Minibinder design against the DUF3883 domain-containing protein of Helicobacter saguini

The target is the DUF3883 domain-containing protein from Helicobacter saguini, possibly one domain of it.

Target sequence: MYFVEIKGLNEAKGNFLLTQKEYEIAQKFSQNYCLYIVSNFKEKPKESVFFNPLESFSFKEIKKEITQISYQGAF

Starting minibinder: QEVFVSAEFEEVIDANGKEYEAYVEVREIPNGVRVFVALRDKDGEEIVAAFTFQNGIFTILTEEEAEAEYNQ

Computed backbone of the complex, before any changes:
Amino acid sequence: MYFVEIKGLNEAKGNFLLTQKEYEIAQKFSQNYCLYIVSNFKEKPKESVFFNPLESFSFKEIKKEITQISYQGAF
Amino acid sequence: QEVFVSAEFEEVIDANGKEYEAYVEVREIPNGVRVFVALRDKDGEEIVAAFTFQNGIFTILTEEEAEAEYNQ
Repeated sequence: MYFVEIKGLNEAKGNFLLTQKEYEIAQKFSQNYCLYIVSNFKEKPKESVFFNPLESFSFKEIKKEITQISYQGAF
Repeated sequence: QEVFVSAEFEEVIDANGKEYEAYVEVREIPNGVRVFVALRDKDGEEIVAAFTFQNGIFTILTEEEAEAEYNQ
């Protein structure tokens, strides 16, 4: 079983967010997880592919008062 | 091979301020999937990215390949 998460972003590069659920799925699937980023929609879309992203990125936990947790990465 | 695909897009706005709806279309193929990322407005749709995950191998399609595969 393999999981692909697709994120679409307007800018050429920058920060992306994983919700708590998305982050937990990335932990569970590990080597069977791919993050596929399509970015730069303002000009010419560009693909960036990251296999097992939790191994490659350092994520910053972001908490809000309403008890939502997201994980920010940069590519 | 079973493949789950999930997608999330920011609101897509081009350099001229025109807004689009972004979405994915997933097509099953032998031992995998072919996935198209599309932008849509009132005038039609455009394929902006595509990939194949088949037999455990990722292949990113060129713009020309994506358009050809989308239209058959």

The structures and the effects on binding described here are all computed from models; none has been measured.

The first design, p.Ser6Phe/p.Glu10Thr/p.Val24Phe/p.Ala49Phe, is expected to reduce affinity greatly relative to the starting baseline, which stays in place. The model no longer settles on a reliable bound arrangement. In the baseline, Ser6 on the binder's first strand touches target Phe3 and hydrogen-bonds to target Glu5, while loop residue Glu10 bonds to target Asn10. Val24 lies against target Ile6, and Ala49 against target Val38 and Glu47. Three small or medium side chains become phenylalanine at once, so crowding is a likely cause.

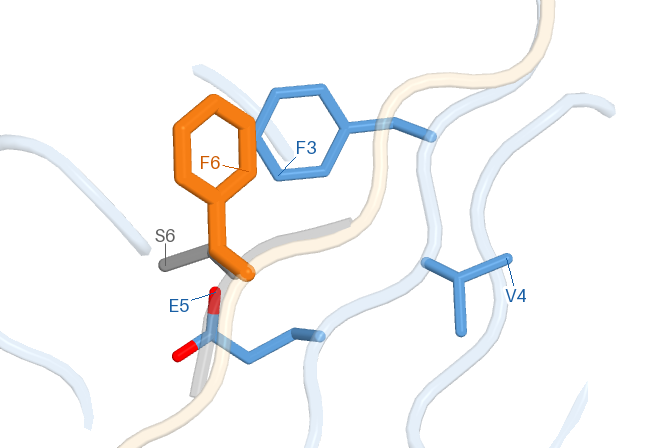
Close-up of p.Ser6Phe with target Phe3, Val4 and Glu5; the old side chain is gray, the new one orange and the target blue. Dashes in these pictures mark polar contacts in a single prediction; a bond that most other predictions lack is treated as absent in the text.

Next comes p.Ser6Gly/p.Glu8Thr/p.Asp14His/p.Phe58Leu. This design is expected to enhance affinity, and all four substitutions enter the baseline. Gly6 gives up the side-chain contacts of Ser6 but keeps its backbone pairing with target Val4 and Ile6. On the same strand, Glu8 has a salt bridge with target Lys7 but sits near the acidic target Glu5 and Glu22; Thr8 keeps a hydrogen bond to Lys7 without the negative charge. His14, on strand 2, gains backbone bonds to target Asn10 and Lys42 and packs against both. Leu58, on strand 6, exchanges target Cys34 and Phe51 for Tyr36 and Val49. Relief of like-charge repulsion at position 8 may contribute, though the four changes are not separated.

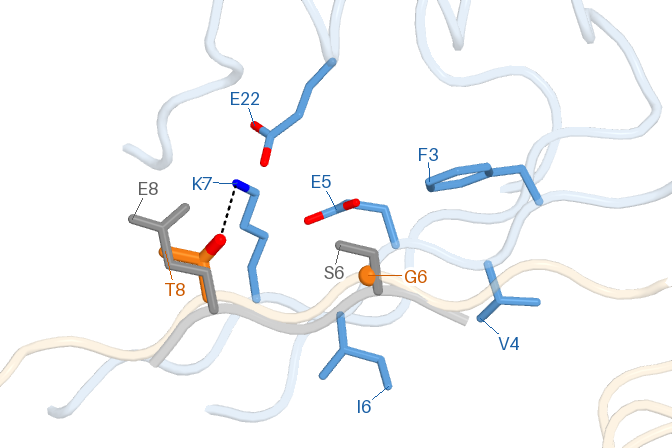
Close-up of p.Glu8Thr and p.Ser6Gly with target Phe3, Val4, Glu5, Ile6, Lys7 and Glu22.

The design p.Phe4Tyr/p.Ala49Val/p.Phe51Tyr/p.Ile60Glu is expected to reduce affinity strongly, and the baseline is unchanged. No dependable complex is modelled. Before the change, Phe4 on strand 1 packs against target Met1, Phe3 and Phe29, and Phe51 on strand 5 against target Val4, Ile6 and Tyr36. Ala49 makes only light contact, while Ile60 on strand 6 rests on target Glu47. Glu60 would bring a negative charge to that acidic residue, a plausible source of repulsion.

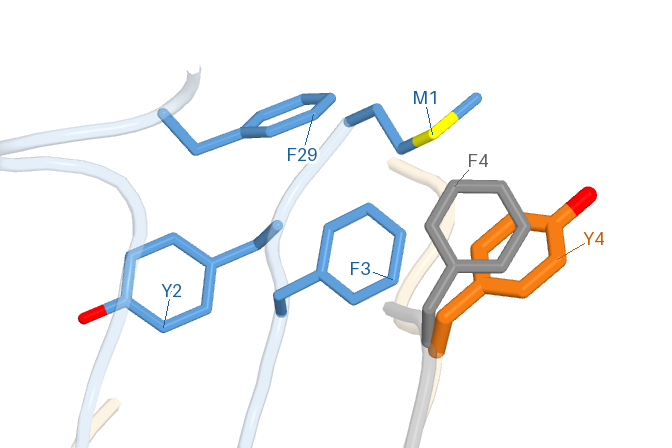
Close-up of p.Phe4Tyr with target Met1, Tyr2, Phe3 and Phe29.

With p.Gly6Ser/p.His14Ser/p.Phe53Leu/p.Leu58Phe, affinity is expected to fall, so the baseline stands. Ser6 regains its contacts with target Phe3 and Glu5, and Phe58 reaches target Cys34 and Phe51 as well as Tyr36 and Val49. Against this, Ser14 loses both its pairing and its packing with target Lys42. On strand 5, Phe53 touches target Tyr2, Val4, Cys34 and Phe51, whereas Leu53 keeps only Tyr2. The smaller, non-aromatic side chain at position 53 probably covers less of the target's hydrophobic surface.

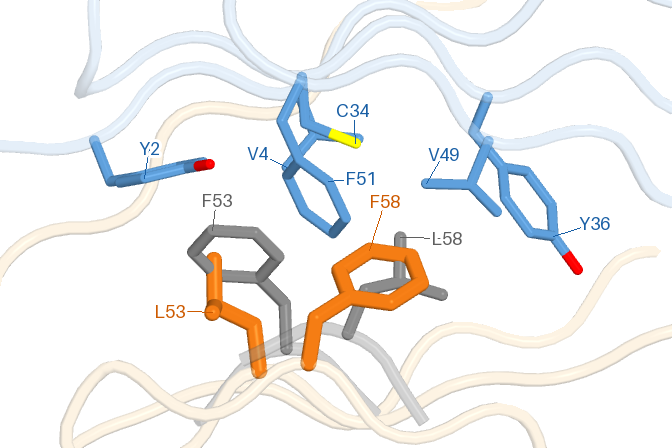
Close-up of p.Leu58Phe and p.Phe53Leu with target Tyr2, Val4, Cys34, Tyr36, Val49 and Phe51.

A large loss is predicted for p.Glu2Ser/p.Gly6Ala/p.Glu10Lys/p.Gly56Glu: it is expected to reduce affinity well below the baseline, which is kept. Ser2 preserves the backbone pairing with target Tyr2, and Ala6 adds contact with target Phe3. In the loop after strand 1, however, Glu10 bonds to target Gly8 and Asn10, and Lys10 loses these bonds. Unmodified Thr8 also loses its contacts with target Lys7, and Glu56 finds no lasting partner. Replacing an acid with a base at position 10 may disrupt this corner.

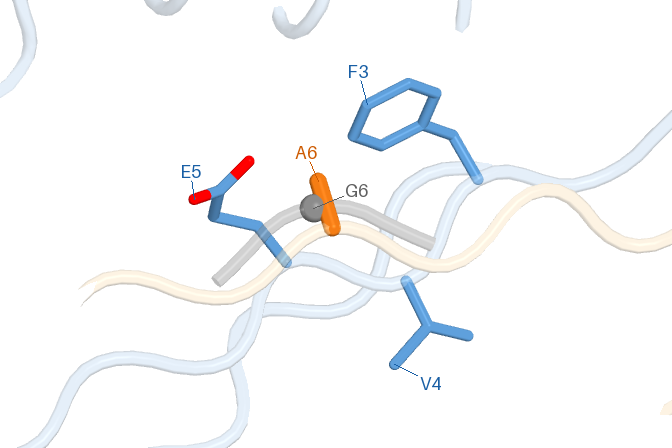
Close-up of p.Gly6Ala with target Phe3, Val4 and Glu5.

The design p.Phe4Met/p.Thr8Tyr/p.Glu10Ser/p.Val37Trp is also expected to reduce affinity by a wide margin, leaving the baseline as it is. The bound pose becomes unreliable. The residues replaced are Phe4, packed on target Met1, Phe3 and Phe29; Thr8, bonded to target Lys7; Glu10, bonded to target Asn10; and Val37 on strand 4, lightly touching target Tyr36 and Val38. Much larger side chains at positions 8 and 37 may not fit, but the substitutions cannot be told apart.

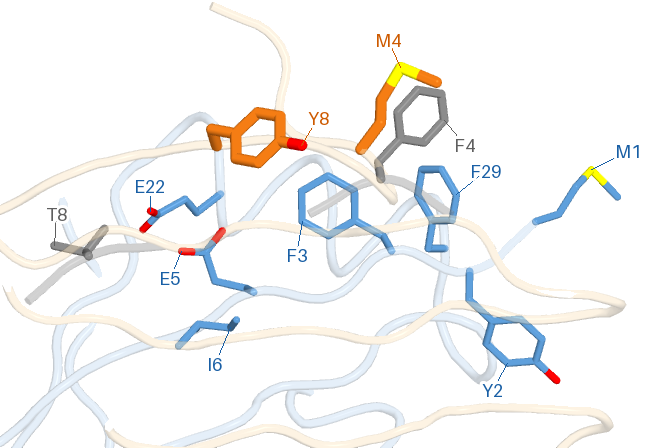
Close-up of p.Phe4Met and p.Thr8Tyr with target Met1, Tyr2, Phe3, Glu5, Ile6, Glu22 and Phe29.

For p.Phe4Trp/p.Val48Tyr/p.Ala49Met/p.Ile60Lys, the model expects reduced affinity, and the baseline holds. Trp4 keeps its backbone pairing and its contact with target Met1 and Phe3 but loses Phe29. On strand 5, Tyr48 makes no lasting contact, while Met49 packs on target Val38 and Phe41. Lys60 gains a salt bridge with target Glu47, a sensible match of charges that does not offset the rest. The larger tryptophan perhaps fits less well beside Phe29.

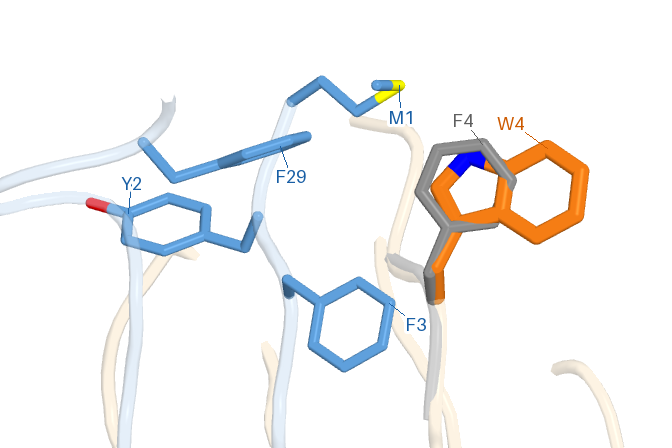
Close-up of p.Phe4Trp with target Met1, Tyr2, Phe3 and Phe29.

The design p.Gln1Ser/p.Gly6Asn/p.Glu10Asp/p.Val37Ile is expected to enhance affinity, and its substitutions join the baseline. Ser1, in the leading loop, now touches target Tyr2, which Gln1 did not. Asn6 retains the strand pairing and adds packing on target Phe3 and Glu5 plus a hydrogen bond to Glu5. Asp10 keeps the acid and its bonds to target Asn10, and Ile37 packs more firmly on target Tyr36. A polar, uncharged side chain beside Glu5 plausibly helps, but no variant isolates it.

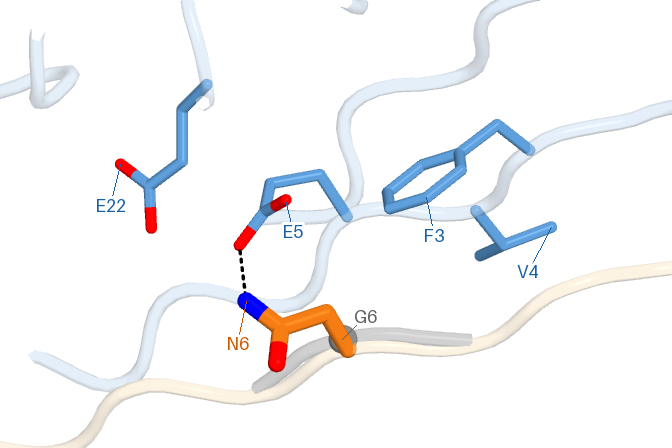
Close-up of p.Gly6Asn with target Phe3, Val4, Glu5 and Glu22.

Against this new baseline, p.Glu2Lys/p.Asp10Leu/p.His14Leu/p.Phe53Leu is expected to reduce affinity greatly and is not adopted. Lys2 maintains its backbone bond to target Tyr2, and Leu14 keeps the bonds of His14 while also packing on target Asn10. The losses lie elsewhere: Leu10 has none of Asp10's hydrogen bonds to target Gly8 and Asn10, and Leu53 again touches only target Tyr2. A hydrophobic residue cannot replace the acid's polar bonding, a likely part of the decline.

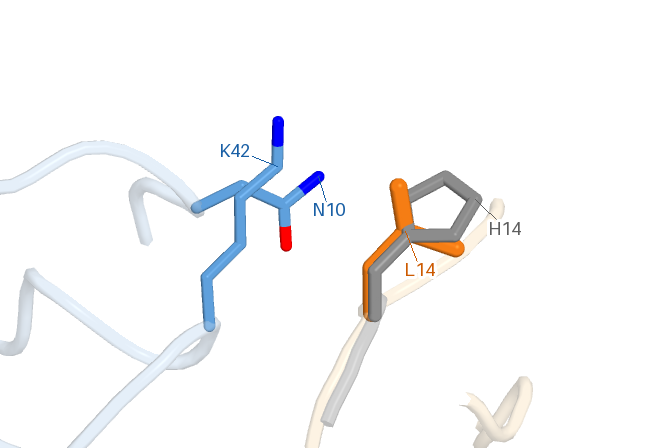
Close-up of p.His14Leu with target Asn10 and Lys42.

The combination p.Ser1Glu/p.Asn6Ser/p.Ile13Glu/p.Phe53Leu is likewise expected to reduce affinity by a large amount; the baseline remains. Ser6 still pairs with the target strand, packs on target Phe3 and bonds to Glu5. Glu1 has only a weak hold on target Met1 and Tyr2. On strand 2, Ile13 packs on target Phe41, a contact that Glu13 loses, and Leu53 keeps just target Tyr2. Exchanging hydrophobic Ile13 for a charged residue probably weakens the contact with Phe41.

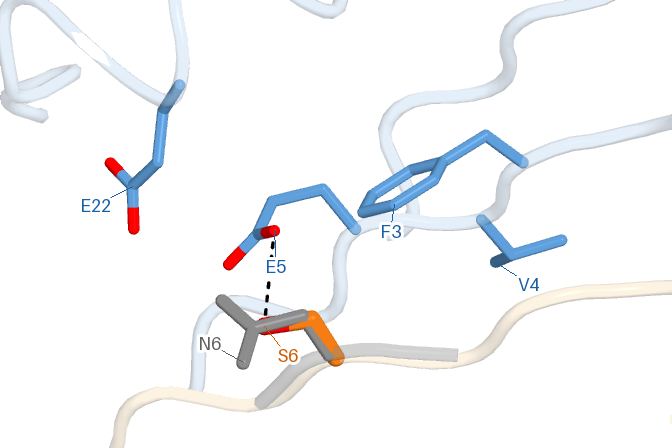
Close-up of p.Asn6Ser with target Phe3, Val4, Glu5 and Glu22.

In p.Ser1Glu/p.Val12Leu/p.Ile13Met/p.Gly56Thr, affinity is expected to drop sharply, and the baseline is retained. The model gives no trustworthy pose. Ser1 had touched target Tyr2, the backbone of loop residue Val12 had bonded to target Asn10, Ile13 had packed on target Phe41, and Gly56 had lain near target Tyr2 and Phe51. Leucine and methionine remain hydrophobic, so these contacts do not explain so large an effect.

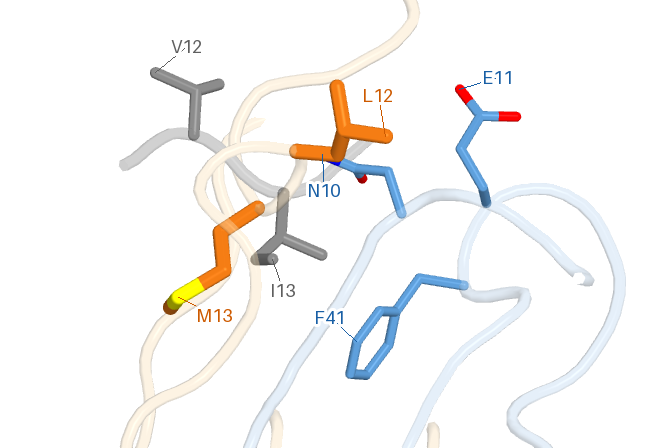
Close-up of p.Val12Leu and p.Ile13Met, laid onto the earlier design's pose, with target Asn10, Glu11 and Phe41.

The design p.Ser1Thr/p.Phe9Arg/p.Ile13Lys/p.Phe51Gln is expected to reduce affinity severely, so nothing is carried forward. Its placement on the target is uncertain. Phe9, at the end of strand 1, had packed on target Ile6 and Gly8, Ile13 on target Phe41, and Phe51 on target Val4, Ile6 and Tyr36. All three hydrophobic side chains become charged or polar, which likely costs favorable packing.

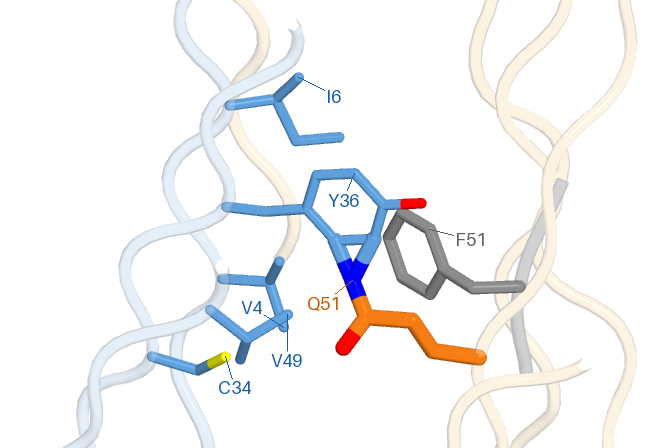
Close-up of p.Phe51Gln with target Val4, Ile6, Cys34, Tyr36 and Val49.

With p.Glu2Asn/p.Phe4Ile/p.Asn6Gly/p.His14Asp, the expected result is again a large reduction in affinity from the baseline, which persists. The bound pose is not resolved with confidence. Gly6 and Asp14 both occur in earlier baselines that do give poses. Suspicion therefore leans toward Phe4Ile, which removes the aromatic ring facing target Met1, Phe3 and Phe29, although the combination leaves this unproven.

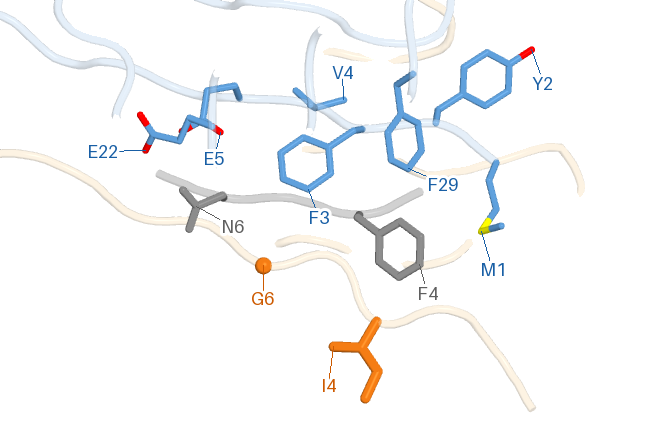
Close-up of p.Phe4Ile and p.Asn6Gly, laid onto the earlier design's pose, with target Met1, Tyr2, Phe3, Val4, Glu5, Glu22 and Phe29.

The design p.Phe9Leu/p.Val12His/p.Ile13Gln/p.Ile37Trp is expected to reduce affinity far below the baseline, which does not change. Leu9 has only slight contact with target Ile6, Lys7 and Gly8. His12 packs on target Asn10 but loses the backbone bond, Gln13 still packs on target Phe41, and Trp37 shifts from target Tyr36 to Ile6. New contacts form near target Phe41 and Lys42, while Asp10 loses its pairing with Gly8. The smaller Leu9 may anchor this edge less well.

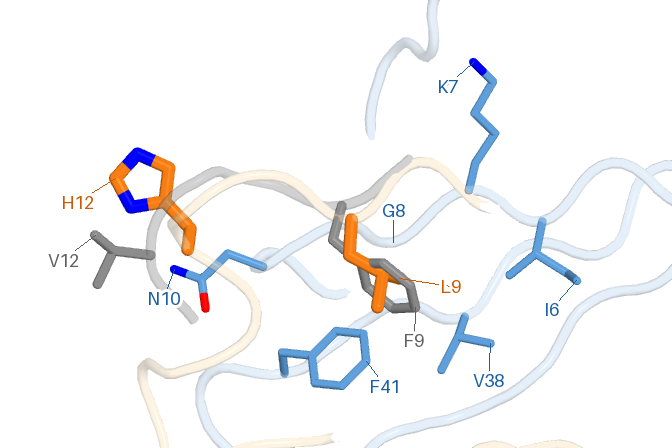
Close-up of p.Phe9Leu and p.Val12His with target Ile6, Lys7, Gly8, Asn10, Val38 and Phe41.

For p.Thr8Ile/p.Asn16Val/p.Val24Ile/p.Phe53Trp, a marked reduction in affinity is expected, and the baseline stays. Ile8 keeps its strand pairing but loses contact with target Lys7. Val16, in a loop, remains just as marginal near target Lys42 as Asn16, and Ile24 on strand 3 packs better on target Ile6. Trp53 touches the same target residues as Phe53: Tyr2, Val4, Cys34 and Phe51. These contacts do not account for the size of the loss.

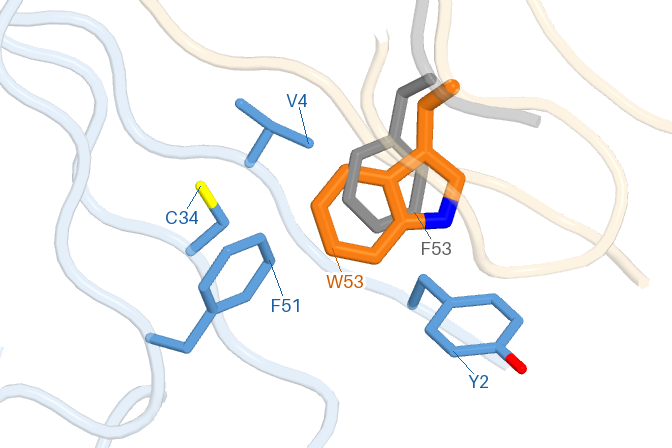
Close-up of p.Phe53Trp with target Tyr2, Val4, Cys34 and Phe51.

The design p.Ala7Phe/p.Ala15Gly/p.Ile37Val/p.Phe51Trp is expected to reduce affinity greatly and leaves the baseline untouched. No well-defined complex emerges. Ala7 had packed on target Ile6, Ile37 on target Tyr36, and Phe51 on target Val4, Ile6 and Tyr36; Ala15 had only marginal contact. Added bulk at positions 7 and 51 may be too much for this surface.

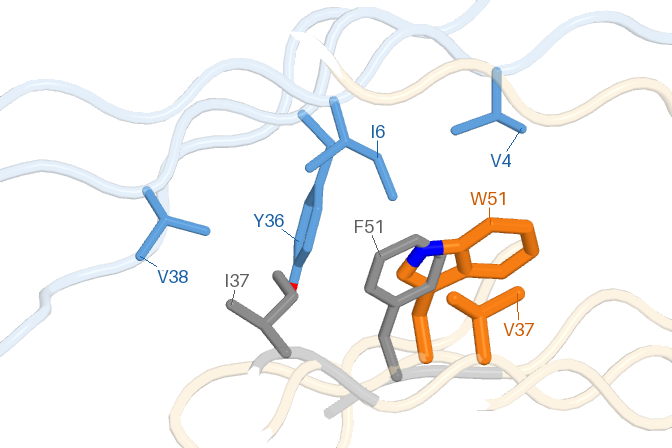
Close-up of p.Phe51Trp and p.Ile37Val with target Val4, Ile6, Tyr36 and Val38.

The design p.His14Trp/p.Ile37Val/p.Phe51Ile/p.Ile60Asn is expected to reduce affinity substantially, and the baseline is kept. Its pose is unreliable too. His14 had paired with and packed on target Lys42, Ile37 had met target Tyr36, Phe51 had covered target Val4, Ile6 and Tyr36, and Ile60 had rested on target Glu47. Ile51 lacks the aromatic ring and Asn60 is polar, so weaker packing is a reasonable but untested explanation.

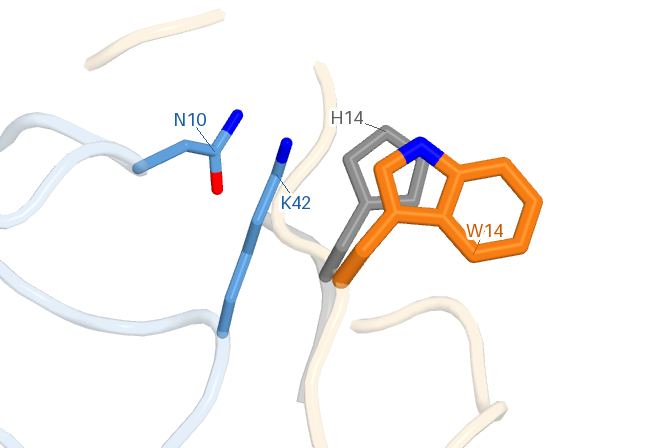
Close-up of p.His14Trp with target Asn10 and Lys42.

The best design overall is the baseline set by p.Gln1Ser/p.Gly6Asn/p.Glu10Asp/p.Val37Ile, which also carries Thr8, His14 and Leu58. It is expected to enhance affinity greatly over the starting design.

Final minibinder: SEVFVNATFDEVIHANGKEYEAYVEVREIPNGVRVFIALRDKDGEEIVAAFTFQNGILTILTEEEAEAEYNQ

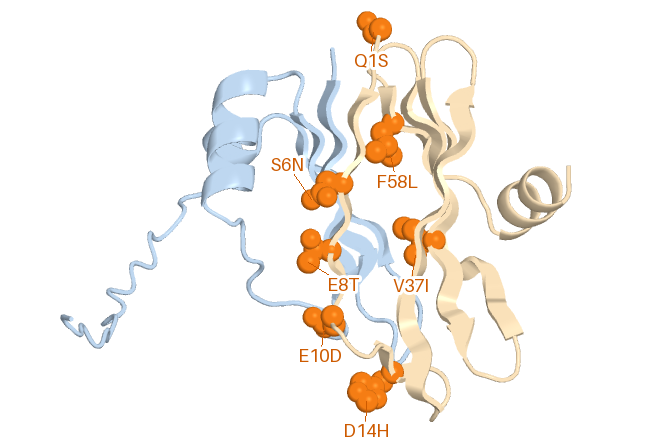
The whole final complex, with the target pale blue, the binder pale orange and the side chains that differ from the start shown as orange spheres.

The predictions favor a binder whose first strand pairs with target residues Tyr2 to Gly8. On that strand, they favor Phe4 against target Met1, Phe3 and Phe29; every design replacing it does worse. Position 6 suits a small or polar side chain such as Asn beside target Glu5, and position 8 suits uncharged Thr near Lys7, Glu5 and Glu22. At position 10, an acid that bonds to target Asn10 appears best; designs with Lys, Leu, Ser or Thr there all fall behind. Phe51 and Phe53 cover the hydrophobic patch around target Val4, and none of their replacements, larger or smaller, appears in a better design. Ile13 suits target Phe41, and His14 suits the Asn10 and Lys42 corner. The designs to avoid add bulk at positions 7 and 49, charge at 9 and 13, or acid at 60 beside target Glu47. Because substitutions were always combined, these remain leanings, not isolated effects.